Mutations in a nanobody directed at a Microbacteriaceae 3-hydroxyacyl-CoA dehydrogenase

The surface covered by the nanobody was a largely helical patch near the amino terminus of the target chain, bordered by loops and a short stretch of strand. The target was a 3-hydroxyacyl-CoA dehydrogenase from Microbacteriaceae, possibly a single domain of it. All structures and effects on binding described here came from computation, and none was measured in an experiment.

Target sequence: MPDPRPLVTNLARCVIEILAGARDIEQIARWVSDEVYRHLLKRCVLATRARSARSASAPRPTFSVGAVRLTEPDAGVVEAVVVMHGRARSRAVAIRLEAMGARWRATAIHVL

Starting nanobody sequence: QVQLVESGGGLVQAGGSLRLSCAASGRTDEILAVGWFRQAPGKEREFVAAINFLDDSTYYADSVKGRFTISRDNAKNTVYLQMNSLKPEDTAVYYCAAINDLKFDSLSESSYAYWGQGTQVTVSS

Structure prediction before any mutation:
């Protein structure tokens, strides 16, 4: 199995950008399960409605990757937490990966 | 950021072999793919080979298929290009490059965010 660290780091960045309206969810669709895709899409719709209610534009988030913790609770399963440091606050992204053939696929993603 | 350093270039006779190395340092945990490009004098830089870190798939230009092999050593943050059956037309500066965004095409030069300084490969008749 490939090293999961590049995928979890990049997924965390992408998810924050998607929820901020700055990235198209289709750019990560092949790396997530259908359940995760639908969950993120629902979150994206809710976030869009909240920004529209405030008459806010969709700002591009600025952040850097902080701590990355990975565990392998079972063969073919990775659980990760990626800390993202923004200018105003830090966000944690929890990601579960499962092996799907020759590659990883995210089966759970939660922004904490 | 990511820094890439090529090594292993040199002068070799036609039919010979060389092994290029691309050593990565810095934020290597964000690298999704590494590719090799080459540029001969007076020509545009062209794709040679790439390895996708997410599924270990490999890609080769038609001109090098069967002769060149790309591989990696994850423990050393190093990608290799084994070049066999070298021809004078393989003479070029070889660059390694890295991708750090999930929206990418491993064959497209524009997808690569980080570039090495290059290493010269000269194949004599």
């Amino acid at each position: 199995m490939p090293d999961p660290r590049p995928l979890v780091t990049n997924l965390a960045r992408c998810v924050i950008e998607i929820l901020a309206g700055a990235r198209d969810i289709e750019q990560i669709a092949r790396w997530v399960s259908d359940e995760v895709y639908r969950h993120l899409l629902k979150r994206c719709v809710l976030a869009t409605r909240a920004r529209s209610a405030r008459s806010a534009s969709a700002p591009r988030p600025t952040f850097s990757v902080g701590a990355v913790r990975l565990t392998e609770p079972d063969a073919g399963v990775v659980e990760a937490v990626v800390v993202m440091h923004g200018r105003a606050r830090s966000r944690a992204v929890a990601i579960r990966l499962e092996a799907m053939g020759a590659r990883w696929r995210a089966t759970a993603i939660h922004v904490l | 950021q990511v820094q890439l350093v090529e090594s292993g270039g040199g002068l070799v006779q036609a039919g010979g072999s060389l092994r290029l190395s691309c050593a990565a340092s810095g934020r290597t945990d964000e690298i999704l793919a590494v590719g090799w490009f080459r540029q001969a004098p007076g020509k545009e830089r062209e794709f040679v080979a790439a390895i996708n870190f997410l599924d270990d798939s490999t890609y080769y230009a038609d001109s090098v298929k069967g002769r060149f092999t790309i591989s990696r050593d994850n423990a050393k943050n190093t990608v290799y290009l084994q070049m066999n059956s070298l021809k004078p037309e393989d003479t070029a500066v070889y660059y390694c490059a890295a991708i750090n965004d999930l929206k990418f095409d491993s064959l497209s030069e524009s997808s690569y965010a980080y570039w090495g300084q290059g290493t010269q490969v000269t194949v004599s008749s």

Residues were numbered sequentially along each chain, not by an antibody scheme. Each candidate was made from the best design so far by mutating the nanobody's binding loops (CDRs).

Changing leucine 54 to proline in CDR2 was predicted to diminish binding greatly. The leucine had rested against target Leu7 and Trp31, and the candidate could not be placed reliably. Proline probably removed hydrophobic contact and may also have distorted the loop.

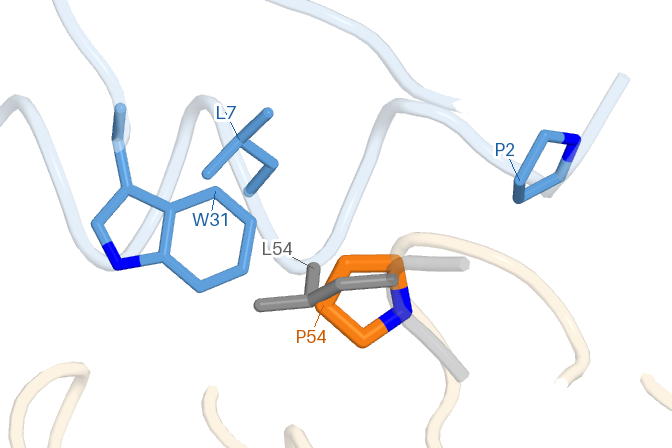
Leucine 54 to proline, with the old side chain gray, the new one orange, and target Pro2, Leu7 and Trp31 blue. Dashes in these pictures mark polar contacts in a single prediction; the discussion ignores those that don't recur across predictions.

A candidate combining leucine 102 to valine and phenylalanine 104 to tyrosine in CDR3 scored far below the starting design. Leu102 had nestled among target Asn10, Leu11, Cys14 and Trp31, whereas Phe104 had no stable contact. No convincing complex emerged, and the two effects could not be separated.

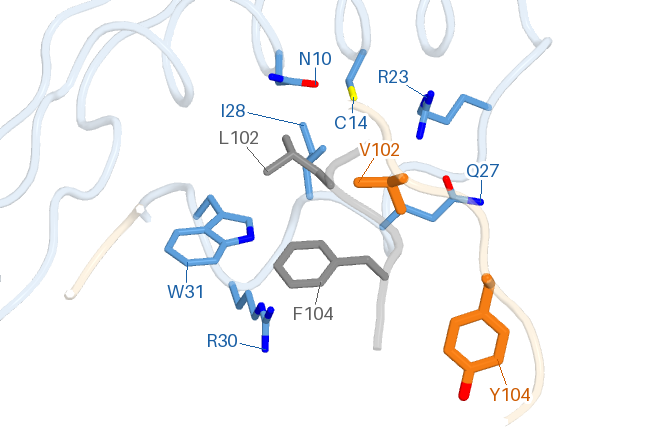
Leucine 102 to valine and phenylalanine 104 to tyrosine, overlaid on the earlier pose near target Asn10, Cys14 and Trp31.

Mutating glutamate 109 to serine in CDR3 left predicted binding essentially unchanged. Neither side chain engaged the target consistently, and the starting design was retained.

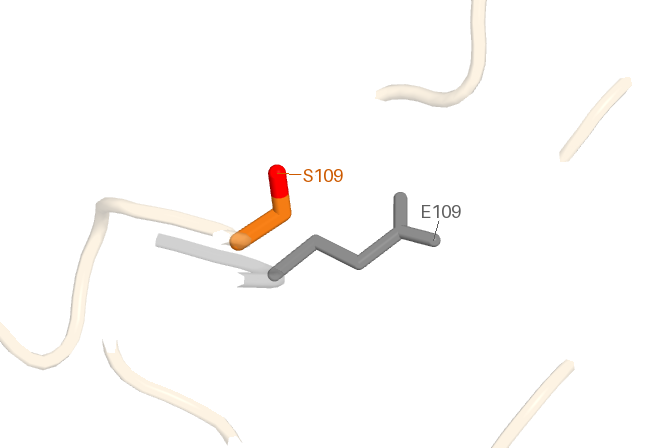
Glutamate 109 to serine, with no target residue near enough to be drawn.

On its own, leucine 102 to valine scored far below the starting design. The complex again became uncertain, this time without any change to Phe104. Valine is shorter and branches beside the backbone, so it probably could not reach as far toward target Leu11, Cys14 and Trp31.

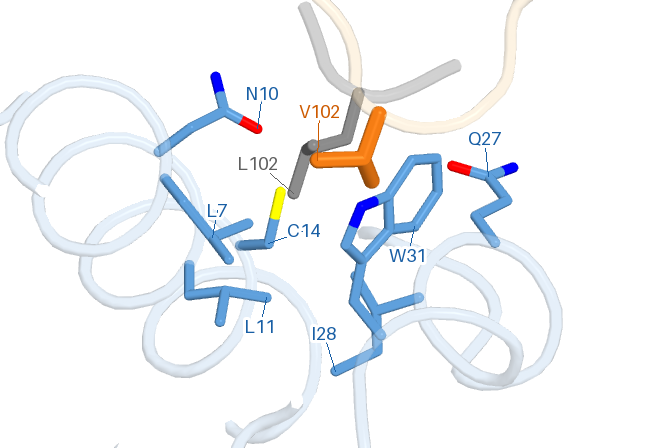
Leucine 102 to valine among target Asn10, Leu11, Cys14 and Trp31.

Aspartate 56 to tryptophan, in CDR2, was predicted to boost binding. The aspartate had lacked a regular partner, while the tryptophan lay against target Pro2. Aromatic rings stack well on proline, which plausibly extended the interface. This candidate became the best design so far.

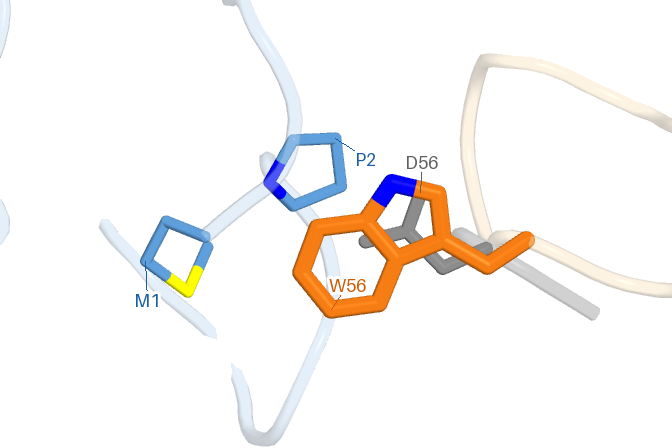
Aspartate 56 to tryptophan beside target Met1 and Pro2.

Together, aspartate 29 to phenylalanine in CDR1 and leucine 54 to isoleucine in CDR2 scored below the best design so far. Phe29 kept the contact with target Arg5 and added Thr9 and Val65, while Ile54 held target Trp31 but lost Leu7. That loss may have outweighed the additions, although either mutation could have been responsible.

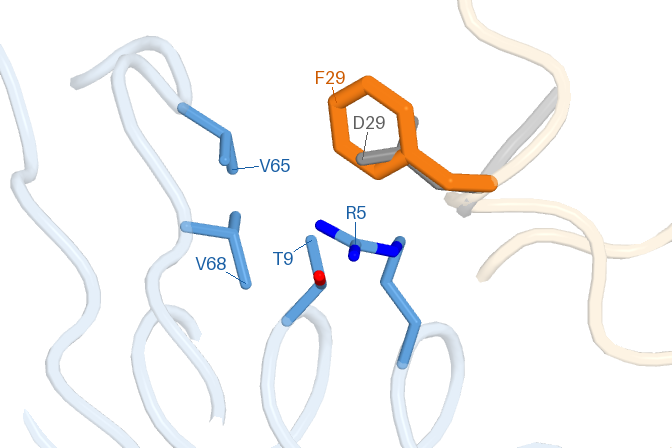
Aspartate 29 to phenylalanine near target Arg5, Thr9 and Val65.

Glutamate 30 to isoleucine in CDR1, paired with aspartate 55 to glutamate in CDR2, scored above the best design so far, and both were carried forward. Ile30 kept a backbone hydrogen bond to target Asn10 but gave up contact with Thr9 and a salt bridge to Arg13, which paired with nanobody Asp101 instead. Where Asp55 had only grazed the surface, Glu55 formed a salt bridge with target Arg30 and leaned on Trp31. Its extra reach may have helped, but neither mutation was tested alone.

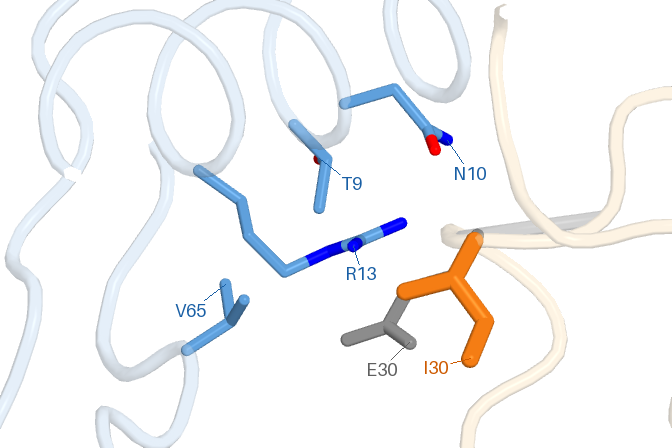
Glutamate 30 to isoleucine near target Thr9, Asn10 and Arg13.

Changing leucine 32 to serine in CDR1 and aspartate 101 to asparagine in CDR3 was predicted to boost binding, and both mutations were kept. Ser32 only brushed target Pro6 and Asn10, against which leucine had rested. Asn101 replaced salt bridges to target Arg13 and Arg23 with a hydrogen bond to Arg23 and a backbone hydrogen bond to Asn10. Nanobody Arg27 and Asp29 gained hydrogen bonds involving backbone atoms, to target Gly66 and Thr9 respectively, and nanobody Ile30 met Thr9. The pair may have let the loops settle more closely.

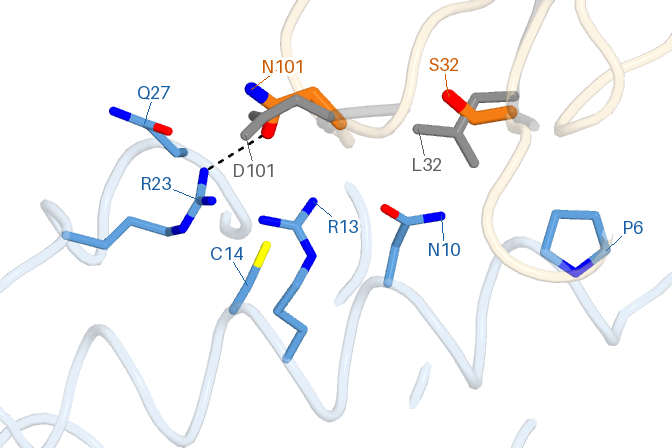
Leucine 32 to serine and aspartate 101 to asparagine, with target Pro6, Asn10, Arg13 and Arg23.

With leucine 54 to threonine, the candidate scored far below this new design. Leucine had covered target Pro6, Leu7 and Trp31, and no dependable binding arrangement was found without it. A smaller, more polar side chain probably suited this hydrophobic patch poorly.

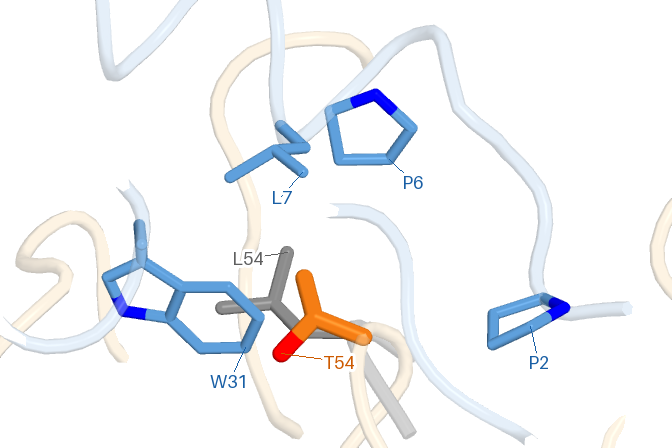
Leucine 54 to threonine beside target Pro6, Leu7 and Trp31.

Aspartate 29 to isoleucine was predicted to diminish binding sharply. Asp29 had lain against target Arg5 and made a backbone hydrogen bond to Thr9, whereas the candidate's placement was uncertain. A branched, nonpolar residue may have disturbed the loop or forfeited attraction to the arginine.

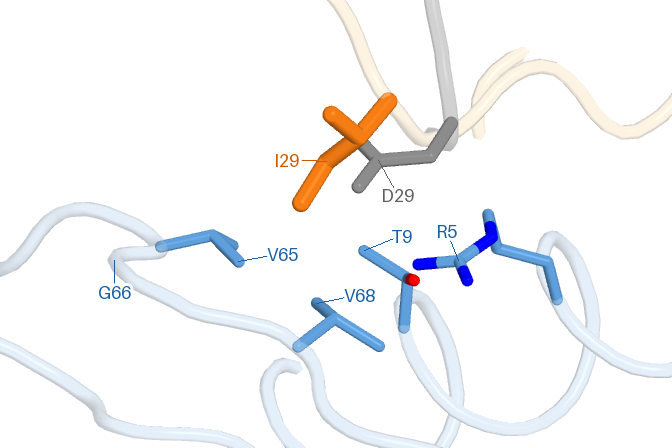
Aspartate 29 to isoleucine, overlaid on the earlier pose near target Arg5, Thr9 and Val65.

Combining arginine 27 to histidine in CDR1 with asparagine 100 to lysine in CDR3 gave a candidate that scored below the best design so far. The shorter His27 lost the hydrogen bonds to the backbone of target Val65 and Gly66. Lys100 kept a backbone hydrogen bond to target Arg13 but brought a like charge against it. Elsewhere, gains that included a salt bridge from nanobody Asp29 to target Arg5 came with lost backbone hydrogen bonds to target Thr9 and Asn10. Both mutations were plausible liabilities.

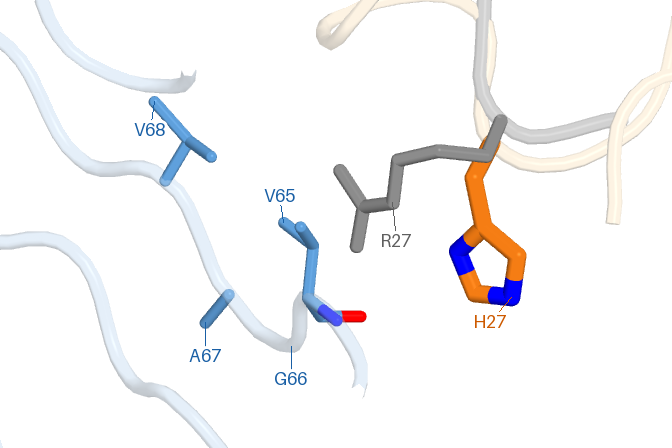
Arginine 27 to histidine beside target Val65 and Gly66.

Phenylalanine 53 to tryptophan in CDR2, with lysine 103 to tyrosine in CDR3, was predicted to diminish binding greatly. Phe53 had skimmed target Pro2, Asp3 and Pro6, and nanobody Lys103 had rested on target Gln27. The larger rings may have crowded the interface, but without a reliable complex the cause remained unresolved.

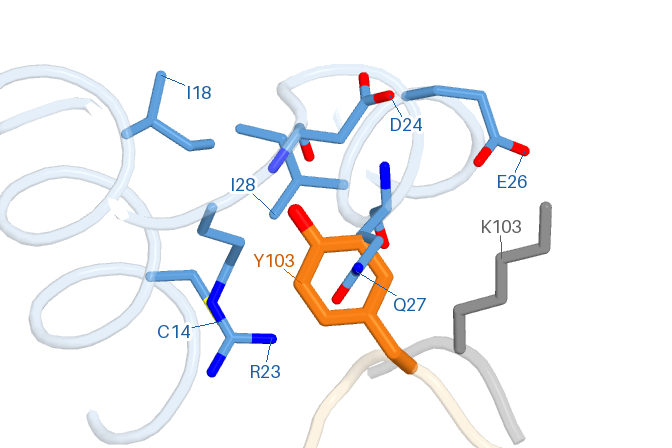
Lysine 103 to tyrosine, overlaid on the earlier pose near target Arg23, Glu26 and Gln27.

The candidate carrying isoleucine 31 to valine in CDR1 and asparagine 101 to serine in CDR3 scored below the best design so far. Position 31 stayed in marginal contact with target Pro6, while Ser101 lost the hydrogen bonds to target Asn10 and Arg23. Serine may have been too short, though a cost from valine could not be excluded.

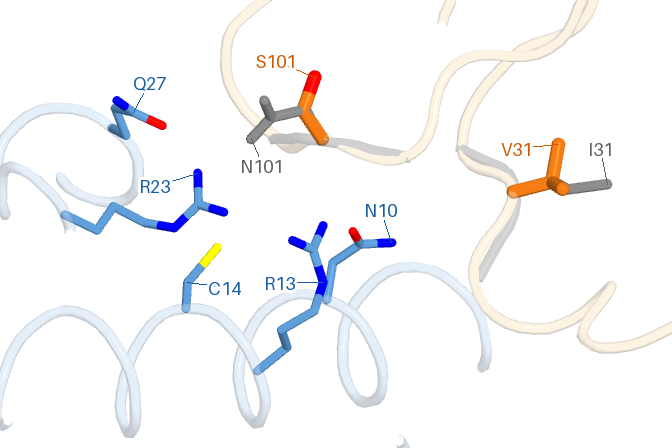
Isoleucine 31 to valine and asparagine 101 to serine, with target Asn10, Arg13 and Arg23.

Isoleucine 31 to leucine together with leucine 102 to proline scored far below the best design so far. Leu102 had contacted target Leu7, Asn10, Leu11, Cys14 and Trp31, with a backbone hydrogen bond to Trp31. No trustworthy placement remained. Proline could have disrupted both packing and backbone geometry, but its effect was not isolated.

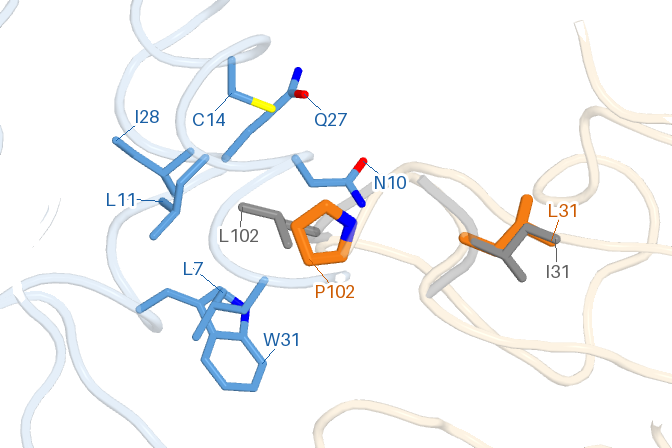
Isoleucine 31 to leucine and leucine 102 to proline, overlaid on the earlier pose near target Leu11, Cys14 and Trp31.

Mutating asparagine 101 to leucine and leucine 102 to tryptophan was predicted to diminish binding severely. The complex was poorly defined. Leu101 could not offer asparagine's side-chain hydrogen bonding to target Arg23, and tryptophan may have been too bulky for the space between target Leu11, Cys14 and Trp31.

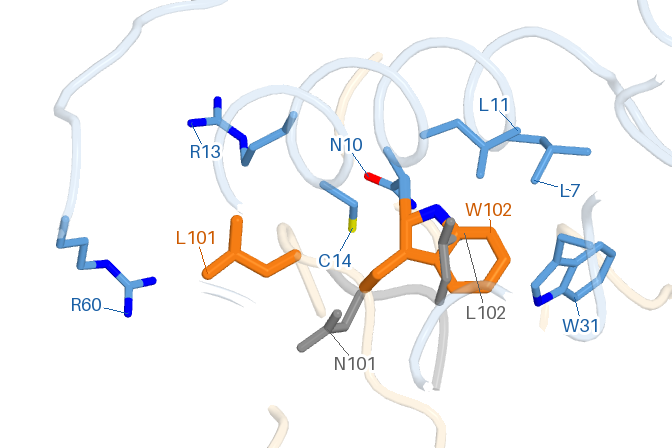
Asparagine 101 to leucine and leucine 102 to tryptophan among target Asn10, Leu11, Cys14 and Trp31.

Leucine 54 to isoleucine, now alone, scored far below the best design so far. Ile54 still touched target Pro6, Leu7 and Trp31, but nanobody Ile30 lost its packing against target Asn10, and framework Arg72 lost its salt bridge to target Asp3. The different branching may have shifted the nanobody, suggesting that shape mattered as well as hydrophobicity.

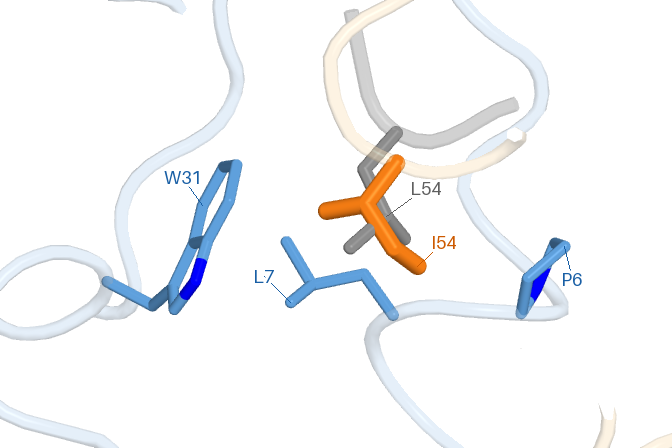
Leucine 54 to isoleucine beside target Pro6, Leu7 and Trp31.

As a single mutation, asparagine 100 to lysine was predicted to diminish binding greatly. The backbone hydrogen bond to target Arg13 disappeared, leaving lysine without a stable partner. Nanobody Ile30 also lost its packing against target Asn10, and nanobody Asn101 its bond to target Arg23. Repulsion by Arg13 was a plausible factor in both candidates carrying this lysine.

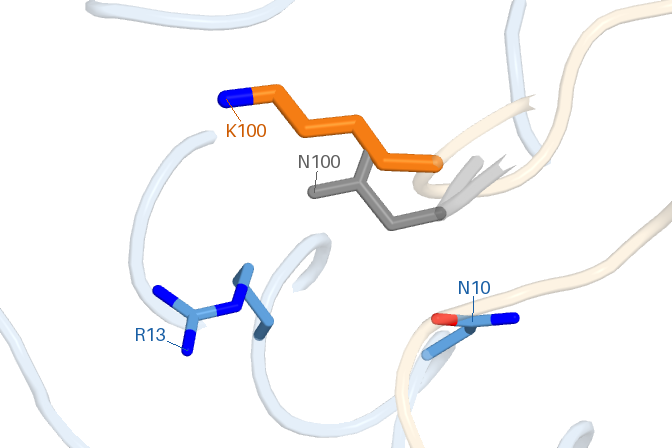
Asparagine 100 to lysine near target Asn10 and Arg13.

Changing isoleucine 31 to threonine gave a candidate that scored far below the best design so far. Both residues scarcely reached target Pro6, so direct contact did not explain the result. Nanobody Ile30 and Asn101 lost interactions with target Asn10, and framework Arg72 with target Asp3, suggesting that isoleucine had supported the loop's shape.

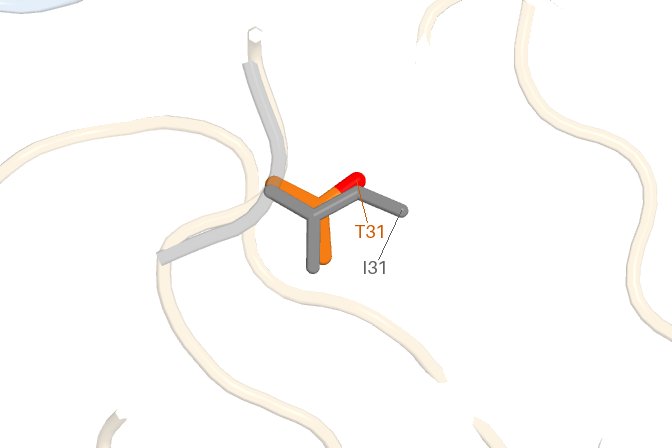
Isoleucine 31 to threonine, with no target residue near enough to be drawn.

The best design overall combined glutamate 30 to isoleucine, leucine 32 to serine, aspartate 55 to glutamate, aspartate 56 to tryptophan and aspartate 101 to asparagine. It scored far above the starting design, and its interface was predicted with confidence.

Final nanobody sequence: QVQLVESGGGLVQAGGSLRLSCAASGRTDIISAVGWFRQAPGKEREFVAAINFLEWSTYYADSVKGRFTISRDNAKNTVYLQMNSLKPEDTAVYYCAAINNLKFDSLSESSYAYWGQGTQVTVSS

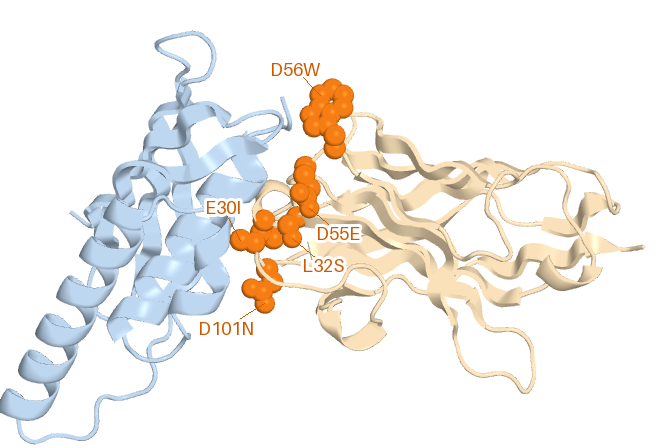
The final complex, with the target pale blue, the nanobody pale orange and the side chains that differ from the start as orange spheres.

The predictions favored a binder anchored by leucines at positions 54 and 102, fitted to the hydrophobic surface around target Leu7 and Trp31. At the rim, they favored an aromatic Trp56 against target Met1 and Pro2. Hydrophobic Ile30 was favored jointly with acidic Glu55, which reached target Arg30, as was small Ser32 jointly with neutral, polar Asn101, which bonded to target Asn10 and Arg23. The preferred binder also kept a long Arg27 for the target backbone at Val65 and Gly66, Asp29 beside target Arg5, and uncharged Asn100 beside target Arg13. The changes to avoid, according to the predictions, were altering the size or branching of either anchoring leucine, placing a positive charge at position 100, and making position 29 nonpolar or position 31 polar.